Changing a minibinder against a Streptomyces multi-ubiquitin domain-containing protein

The binder covered a surface formed mainly by strands of the target, a multi-ubiquitin domain-containing protein from an unclassified Streptomyces. Valines and threonines lay alongside charged side chains there, with short loops at the edges.

Target sequence: MSRAAVVTRGTVSLASMKSMRGAEMSDVSAAPGAHQRGYKIVVNTREKTVHKDTLTFEEVVRLAFDPVPSGPNVFITVSFRHAHQKPADGTLSAGESVEIKNGTVFTVVATDKS

The starting binder was a helical protein of 71 residues: SDDDETKEEKEKDYKFLKMMFKMLASEVFPDDPKKYKKAMDYFDKNRKKDKPFTLKDIKELTNFVEKVAKE

Computed backbone of the complex, before any changes:
């Protein structure tokens, strides 16, 4: 069974990589609550700027995929490193959140177990 | 002392970054094992285990994949 990430060809093309960086920055331009700078993080090799101290599983998945892969056999796994919490690395499950900082990195994998 | 503890953290960073870069290379080169290998060889040669990865490191690796895709 191929566990190749569902980072599909339509989502990660040469032009898409460059274009998505620009669009991602505009998506999170809303003013932050405490400090205006926001956090620079990485999701599946793409830099994101977010203006929240905490991200939910669902928020991270939406940063990784647009649209989010779905289906009865789709499994989404979120892994992180360099988070602003203890433990600083691990996995994030649905309904959970993680506190972030500059340099927090996420890998989001969608698999279809049919 | 300091070197031993940091070595484990650097190895975790390396493994995490490598997994992420494999996903990128597989997406860009699903039917081209030569270009896939070229990308992964670049990663292995240019990712130093003695430092945590940075946003700049990720950008450099991604740029190389773009270069290989144009060949």
């Amino acid at each position: 069974m191929s566990r190749a990430a569902v980072v599909t060809r339509g989502t990660v093309s040469l032009a898409s990589m460059k274009s998505m960086r620009g669009a991602e920055m505009s998506d999170v331009s809303a003013a932050p609550g405490a400090h205006q700078r926001g956090y620079k993080i990485v999701v599946n090799t793409r830099e994101k700027t977010v203006h929240k101290d905490t991200l939910t599983f669902e928020e991270v998945v939406r940063l990784a995929f647009d649209p989010v892969p779905s289906g009865p056999n789709v499994f989404i796994t979120v892994s992180f490193r360099h988070a602003h919490q203890k433990p600083a690395d691990g996995t994030l499950s649905a309904g959970e959140s993680v506190e972030i900082k500059n340099g927090t990195v996420f890998t989001v994998v969608a698999t279809d177990k049919s | 002392s300091d070197d031993d503890e940091t070595k484990e953290e650097k190895e975790k960073d390396y493994k995490f970054l490598k997994m992420m870069f494999k996903m990128l290379a597989s997406e860009v080169f699903p039917d081209d094992p030569k270009k896939y290998k070229k990308a992964m060889d670049y990663f292995d040669k240019n990712r130093k285990k003695d430092k945590p990865f940075t946003l700049k490191d990720i950008k450099e690796l991604t740029n190389f994949v773009e270069k290989v895709a144009k060949e």

On the binder's first helix, F16 rested against target S79, F80, R81, V105, F106 and T107, while M20 touched target N44, T45 and V105. Binder E9 and D13 formed salt bridges with target R81. Binder F53, in a loop, met target H82 and V105, and binder L55 and I58, on the third helix, met target V42.

All structures and outcomes here were computed, and none was confirmed by experiment. Each step was compared with the working design, the best one up to that point.

Step 1. In binding, the E66D variant was predicted to be about unchanged. On the third helix, E66 had touched target L14, whereas the shorter aspartate had no steady partner. That contact appeared dispensable, and the starting binder remained the working design.

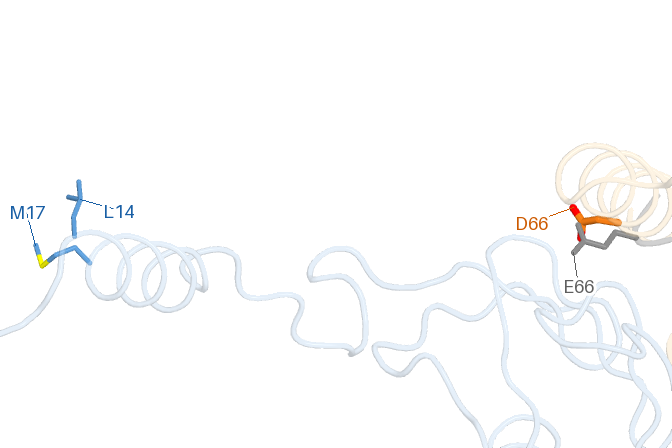
E66D near target L14 and M17, with the old side chain gray, the new one orange and target residues blue. Each close-up shows one of several predicted models, with close polar atoms joined by dashes; some don't hold up in repeat predictions, and the text doesn't count them.

Step 2. With Y36F applied, modelled binding stayed about flat. Neither ring at this second-helix position made steady contact with the target, which may explain why the hydroxyl mattered little. The change was not kept.

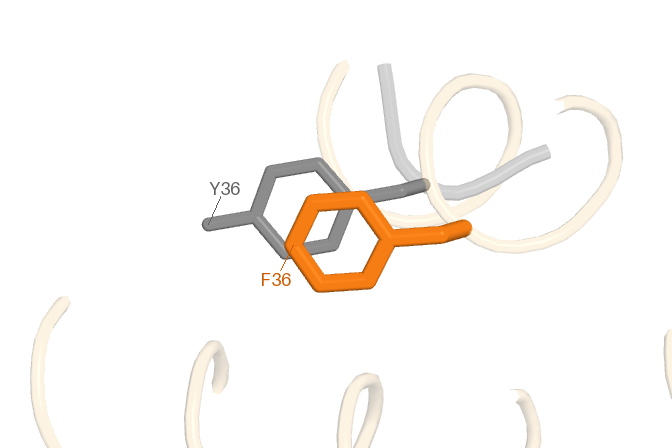
Y36F, with no target residue near enough to draw.

Step 3. Predicted affinity for E9N/K59E went down, and the pair was dropped. The binder could no longer be placed with confidence. Neutral asparagine could not reproduce the salt bridge from E9 to target R81, while K59, on the third helix, had lacked a steady partner. Either the lost charge or the reversed one could have been responsible.

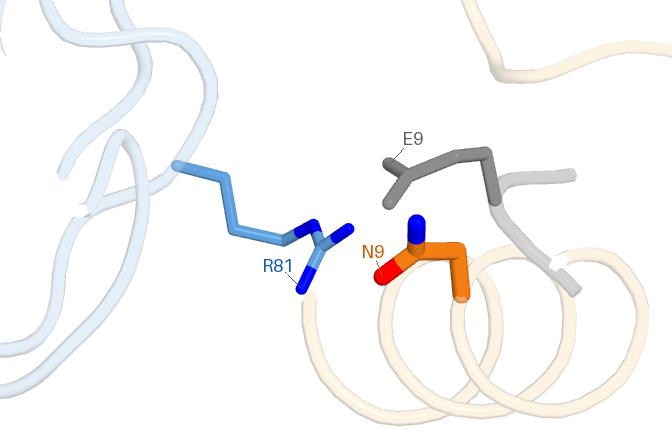
E9N beside target R81.

Step 4. The E27A/F53L variant was computed to bind about as well as the working design, though its pose shifted. Alanine gave up a faint first-helix contact with target R9 and G10. Leucine still met target H82 and V105, suggesting that a nonaromatic hydrophobic residue could serve at binder position 53. Neither change was kept.

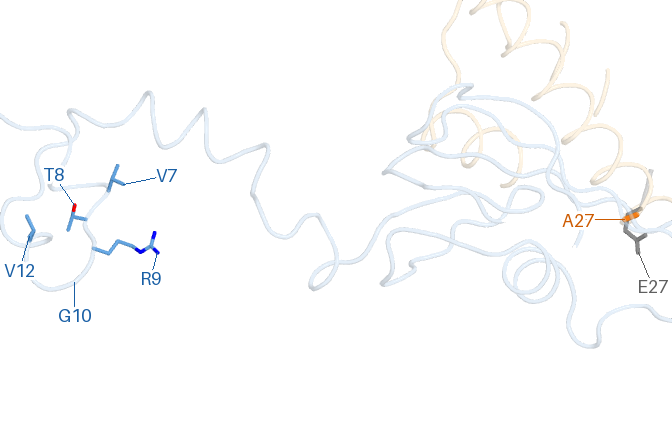
E27A near target V7, T8, R9, G10 and V12.

Step 5. When M23S/F53L was applied, expected binding stayed about level, and the pair was set aside. The small serine lost the packing that M23, on the first helix, had made against target T107 and V109. Binder L53 now touched only target V105. In this combination, the methionine's contacts did not seem essential.

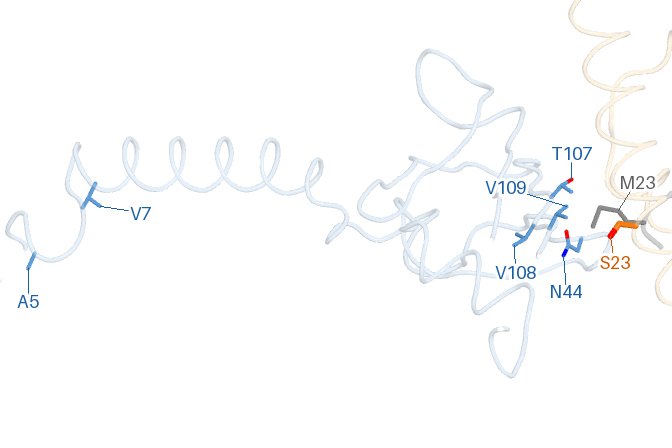
M23S near target N44, T107, V108 and V109.

Step 6. Predicted affinity for F16S/K59A fell sharply, and no reliable pose remained. Serine removed the ring that had spanned target S79 to R81 and V105 to T107. Since binder K59 had no steady contact, the missing ring was the likelier cause, although the pair did not isolate it. Both changes were discarded.

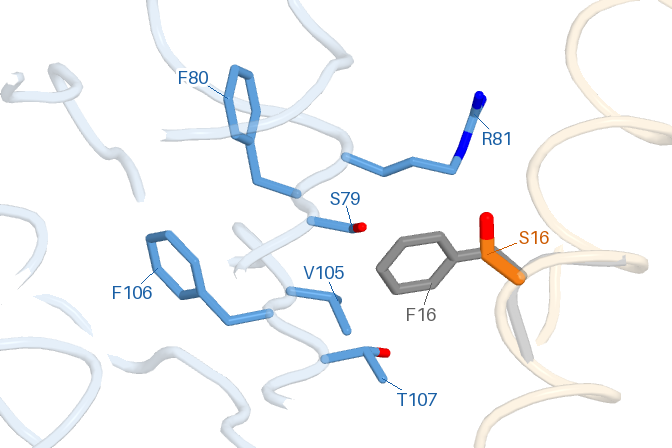
F16S overlaid on the earlier pose, near target S79 to R81 and V105 to T107.

Step 7. Binding of F16Y/M23D/E66K was predicted to be greatly impaired, and its placement was uncertain. Tyrosine added a hydroxyl to the closely packed ring, aspartate put a charge where methionine had met target T107 and V109, and lysine reversed the charge beside target L14. Burying polar groups without partners is costly, but no single change could be blamed. None was kept.

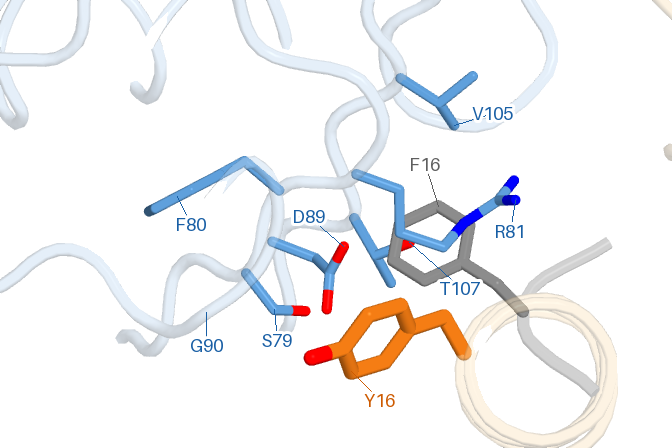
F16Y among target S79, F80, R81, D89, G90, V105 and T107.

Step 8. With D13E/L55M, modelled binding dropped steeply, leaving no dependable pose. Binder D13 had paired with target R81 and hydrogen-bonded to target H82, and the longer glutamate may have fitted that arrangement poorly. Methionine also put a more flexible chain where L55 had met target K40 and V42. The effects could not be separated, and both changes were dropped.

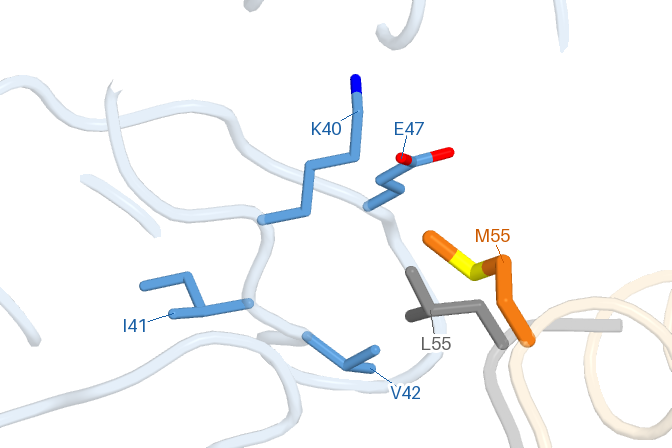
L55M overlaid on the earlier pose, near target K40, I41, V42 and E47.

Step 9. Predicted affinity for F16H/D31E went far down, and the variant, which could not be placed confidently, was discarded. Binder D31 lay in a loop without steady target contact. Suspicion therefore fell on histidine, whose smaller, more polar ring probably suited the surface around target V105 less well.

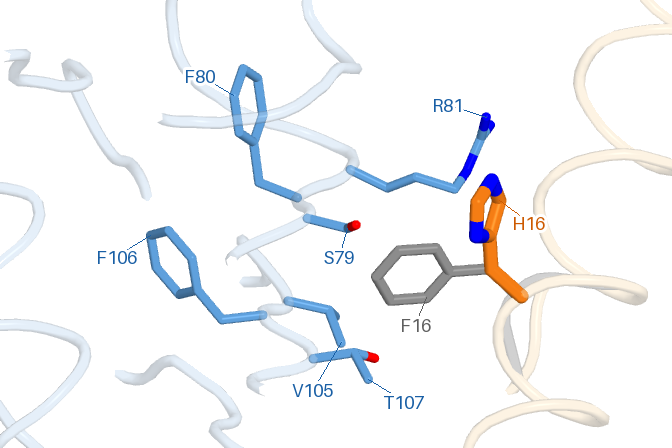
F16H overlaid on the earlier pose, near target S79 to R81 and V105 to T107.

Step 10. The F16K variant was computed to bind far more weakly and had no trustworthy pose. This single change isolated the position. Lysine replaced a flat hydrophobic ring with a flexible chain carrying a positive charge near target R81. Together with the serine, tyrosine and histidine variants, it suggested a close fit for phenylalanine, which stayed.

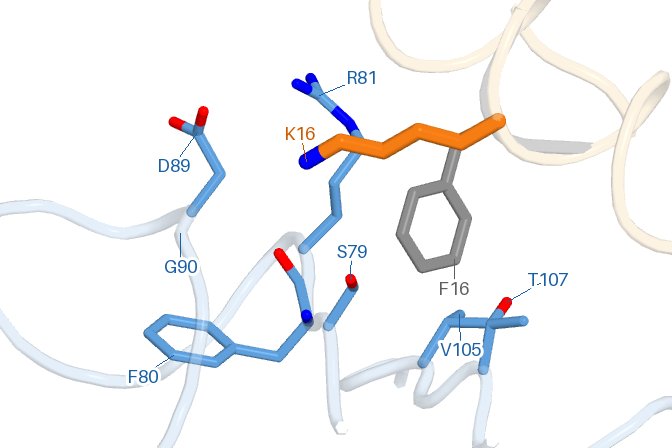
F16K overlaid on the earlier pose, near target R81, D89, V105 and T107.

Step 11. When F53H was applied alone, expected binding fell heavily and the pose became uncertain. Phenylalanine had covered target H82 and V105, and leucine had been tolerated in its place in steps 4 and 5. Hydrophobic character therefore seemed more important here than a ring. F53 was retained.

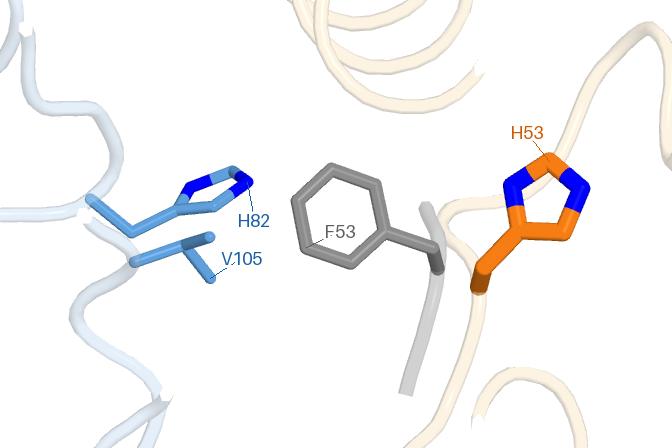
F53H overlaid on the earlier pose, near target H82 and V105.

Step 12. Predicted affinity for L55R/I58H dropped greatly, with no confident placement, and the pair was discarded. Both original residues had packed against target V42, with L55 also meeting target K40 and I58 meeting target T45. Polar replacements probably covered the valine poorly, and arginine may also have been repelled by target K40.

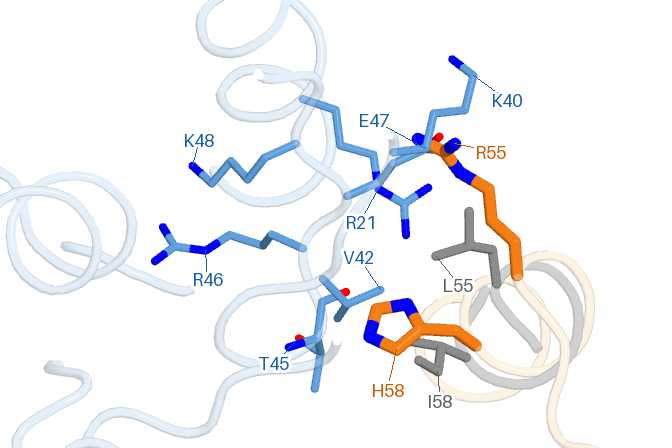
L55R/I58H overlaid on the earlier pose, near target K40, V42, T45 and E47.

Step 13. In binding, K49P/L55I was predicted to be improved, and it became the working design. The pose shifted, and isoleucine kept the contacts with target K40 and V42 while adding I41 and G103. Its branched shape may have fitted that strand more closely. Binder position 49 had no steady contact before or after, but proline could have stiffened its loop, so the credit could not be divided.

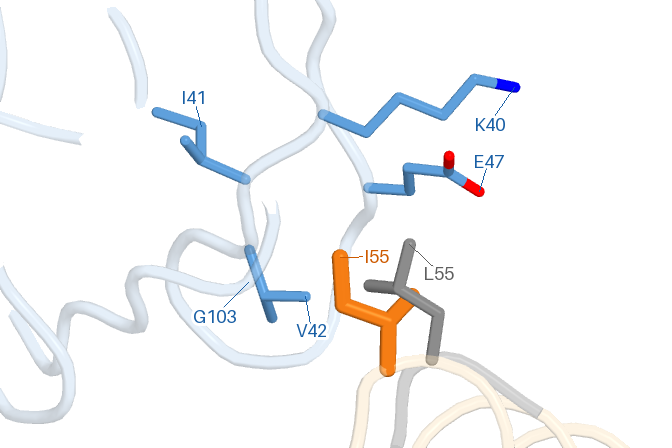
L55I against target K40, I41, V42, E47 and G103.

Step 14. With P52G added, modelled binding went up, and the change was carried forward. Neither residue steadily touched the target, and a salt bridge that binder K59 had by then formed with target E47 was lost. The contacts did not explain the gain. Glycine may have let the loop settle differently beside binder F53.

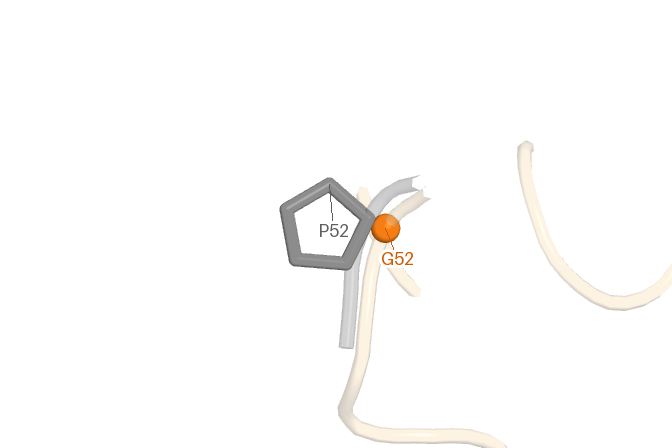
P52G, with no target residue within drawing range.

Step 15. Predicted affinity for M23R/L24Y rose, and both first-helix changes joined the working design. Arginine kept the contact with target V109 but left target T107, which binder M20 now reached. Tyrosine met target T45, as leucine had. Both new side chains combine a packing surface with a polar tip, which may have suited the edge of the interface, though neither was tested alone.

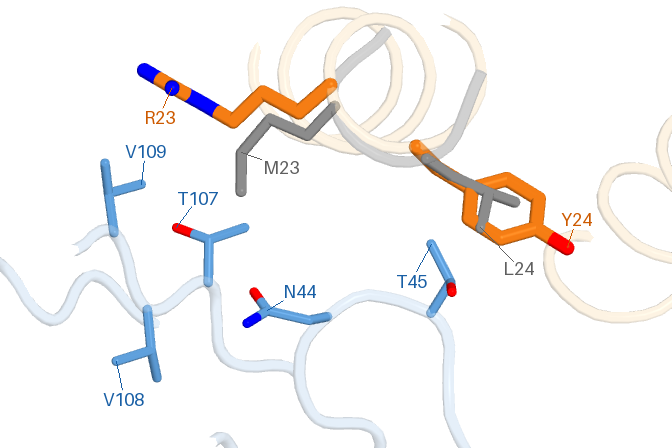
M23R/L24Y near target N44, T45, T107, V108 and V109.

Step 16. The R23F/T62L variant was computed to bind much less well and was dropped. Phenylalanine still met target V109, but leucine only grazed target T45 and R46, where the third-helix threonine had packed against T45. Binder I55 also lost target I41. New contacts from binder M20 to target V42 and from binder K59 to target E47 did not compensate. The bulkier pair may have disturbed the seating of the helices.

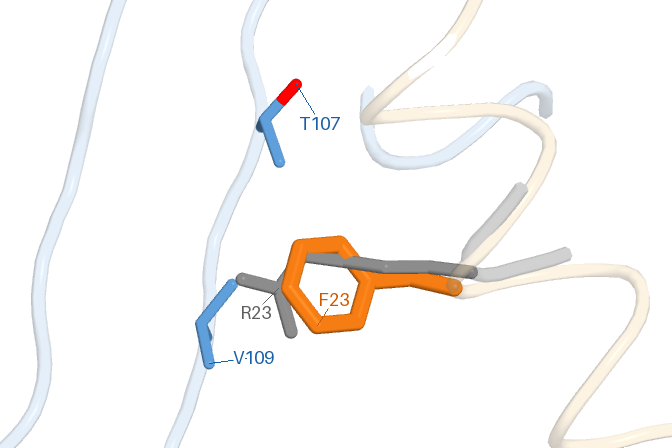
R23F beside target T107 and V109.

Step 17. When D13A was applied, expected binding fell sharply and no reliable pose remained. Alanine could supply neither the salt bridge to target R81 nor the hydrogen bond to target H82, against which the aspartate had also packed. With the glutamate variant of step 8, this suggested that both charge and reach mattered. D13 stayed.

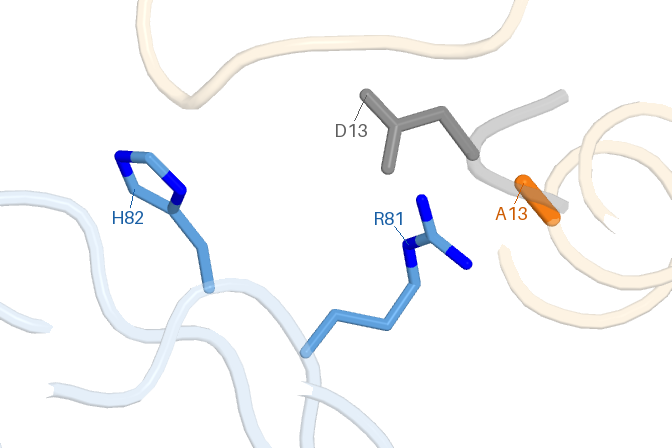
D13A beside target R81 and H82.

Step 18. Predicted affinity for E5M/K22T/E27Q went up, and all three changes were kept. Methionine, in the binder's opening loop, brushed target R81, where glutamate had made no steady contact. First-helix positions 22 and 27 had no steady partners before or after. Binder E9 lost its salt bridge with target R81 but also moved clear of the like charge on target D89. Relief of that repulsion may have helped, although the contacts gave no clear explanation.

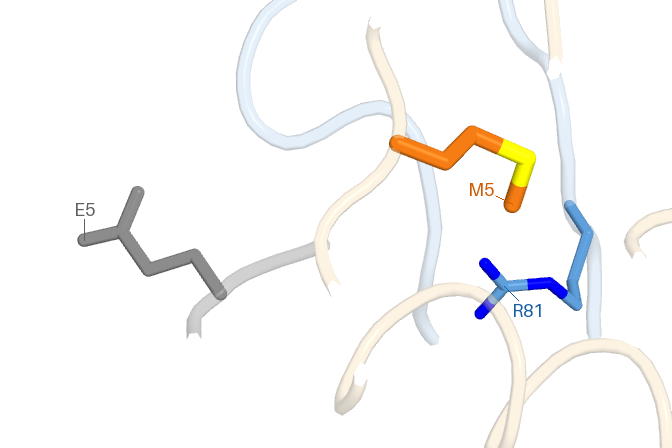
E5M near target R81, with the old binder overlaid on the new pose.

The best design overall carried E5M/K22T/M23R/L24Y/E27Q/K49P/P52G/L55I. It had a confidently modelled interface and was predicted to bind far better than the starting binder.

Final sequence: SDDDMTKEEKEKDYKFLKMMFTRYASQVFPDDPKKYKKAMDYFDKNRKPDKGFTIKDIKELTNFVEKVAKE

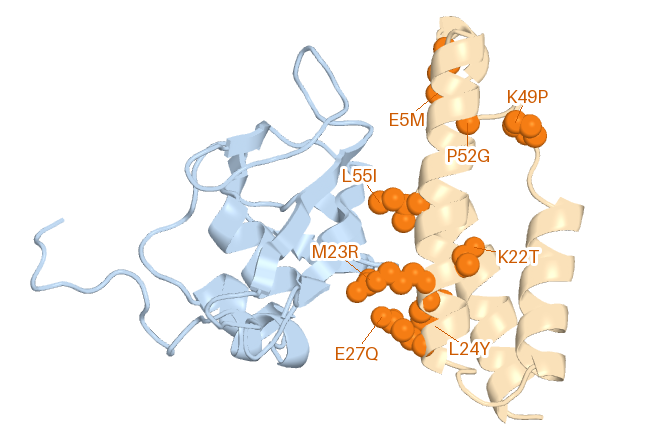
The final complex, with the target pale blue, the binder pale orange and side chains that differ from the start as orange spheres.

The predictions favored a hydrophobic center with a precise polar anchor beside it. The clearest needs on the binder were phenylalanine at 16, spanning the strands around target F80 and V105, aspartate at 13 for target R81 and H82, and phenylalanine or leucine at 53 over target V105. Branched hydrophobic residues suited binder positions 55 and 58 over target V42, with isoleucine at both in the best design.

Around that center, the favored binder placed R23 against target V109 and M20, Y24 and T62 against target T45. Its K12 and K59 formed salt bridges with target D89 and E47, respectively, and its loop held P49 and G52. The predictions argued against polar replacements at binder positions 16, 53, 55 and 58, against removing the aspartate at 13, and against pairing bulky hydrophobic residues at 23 and 62.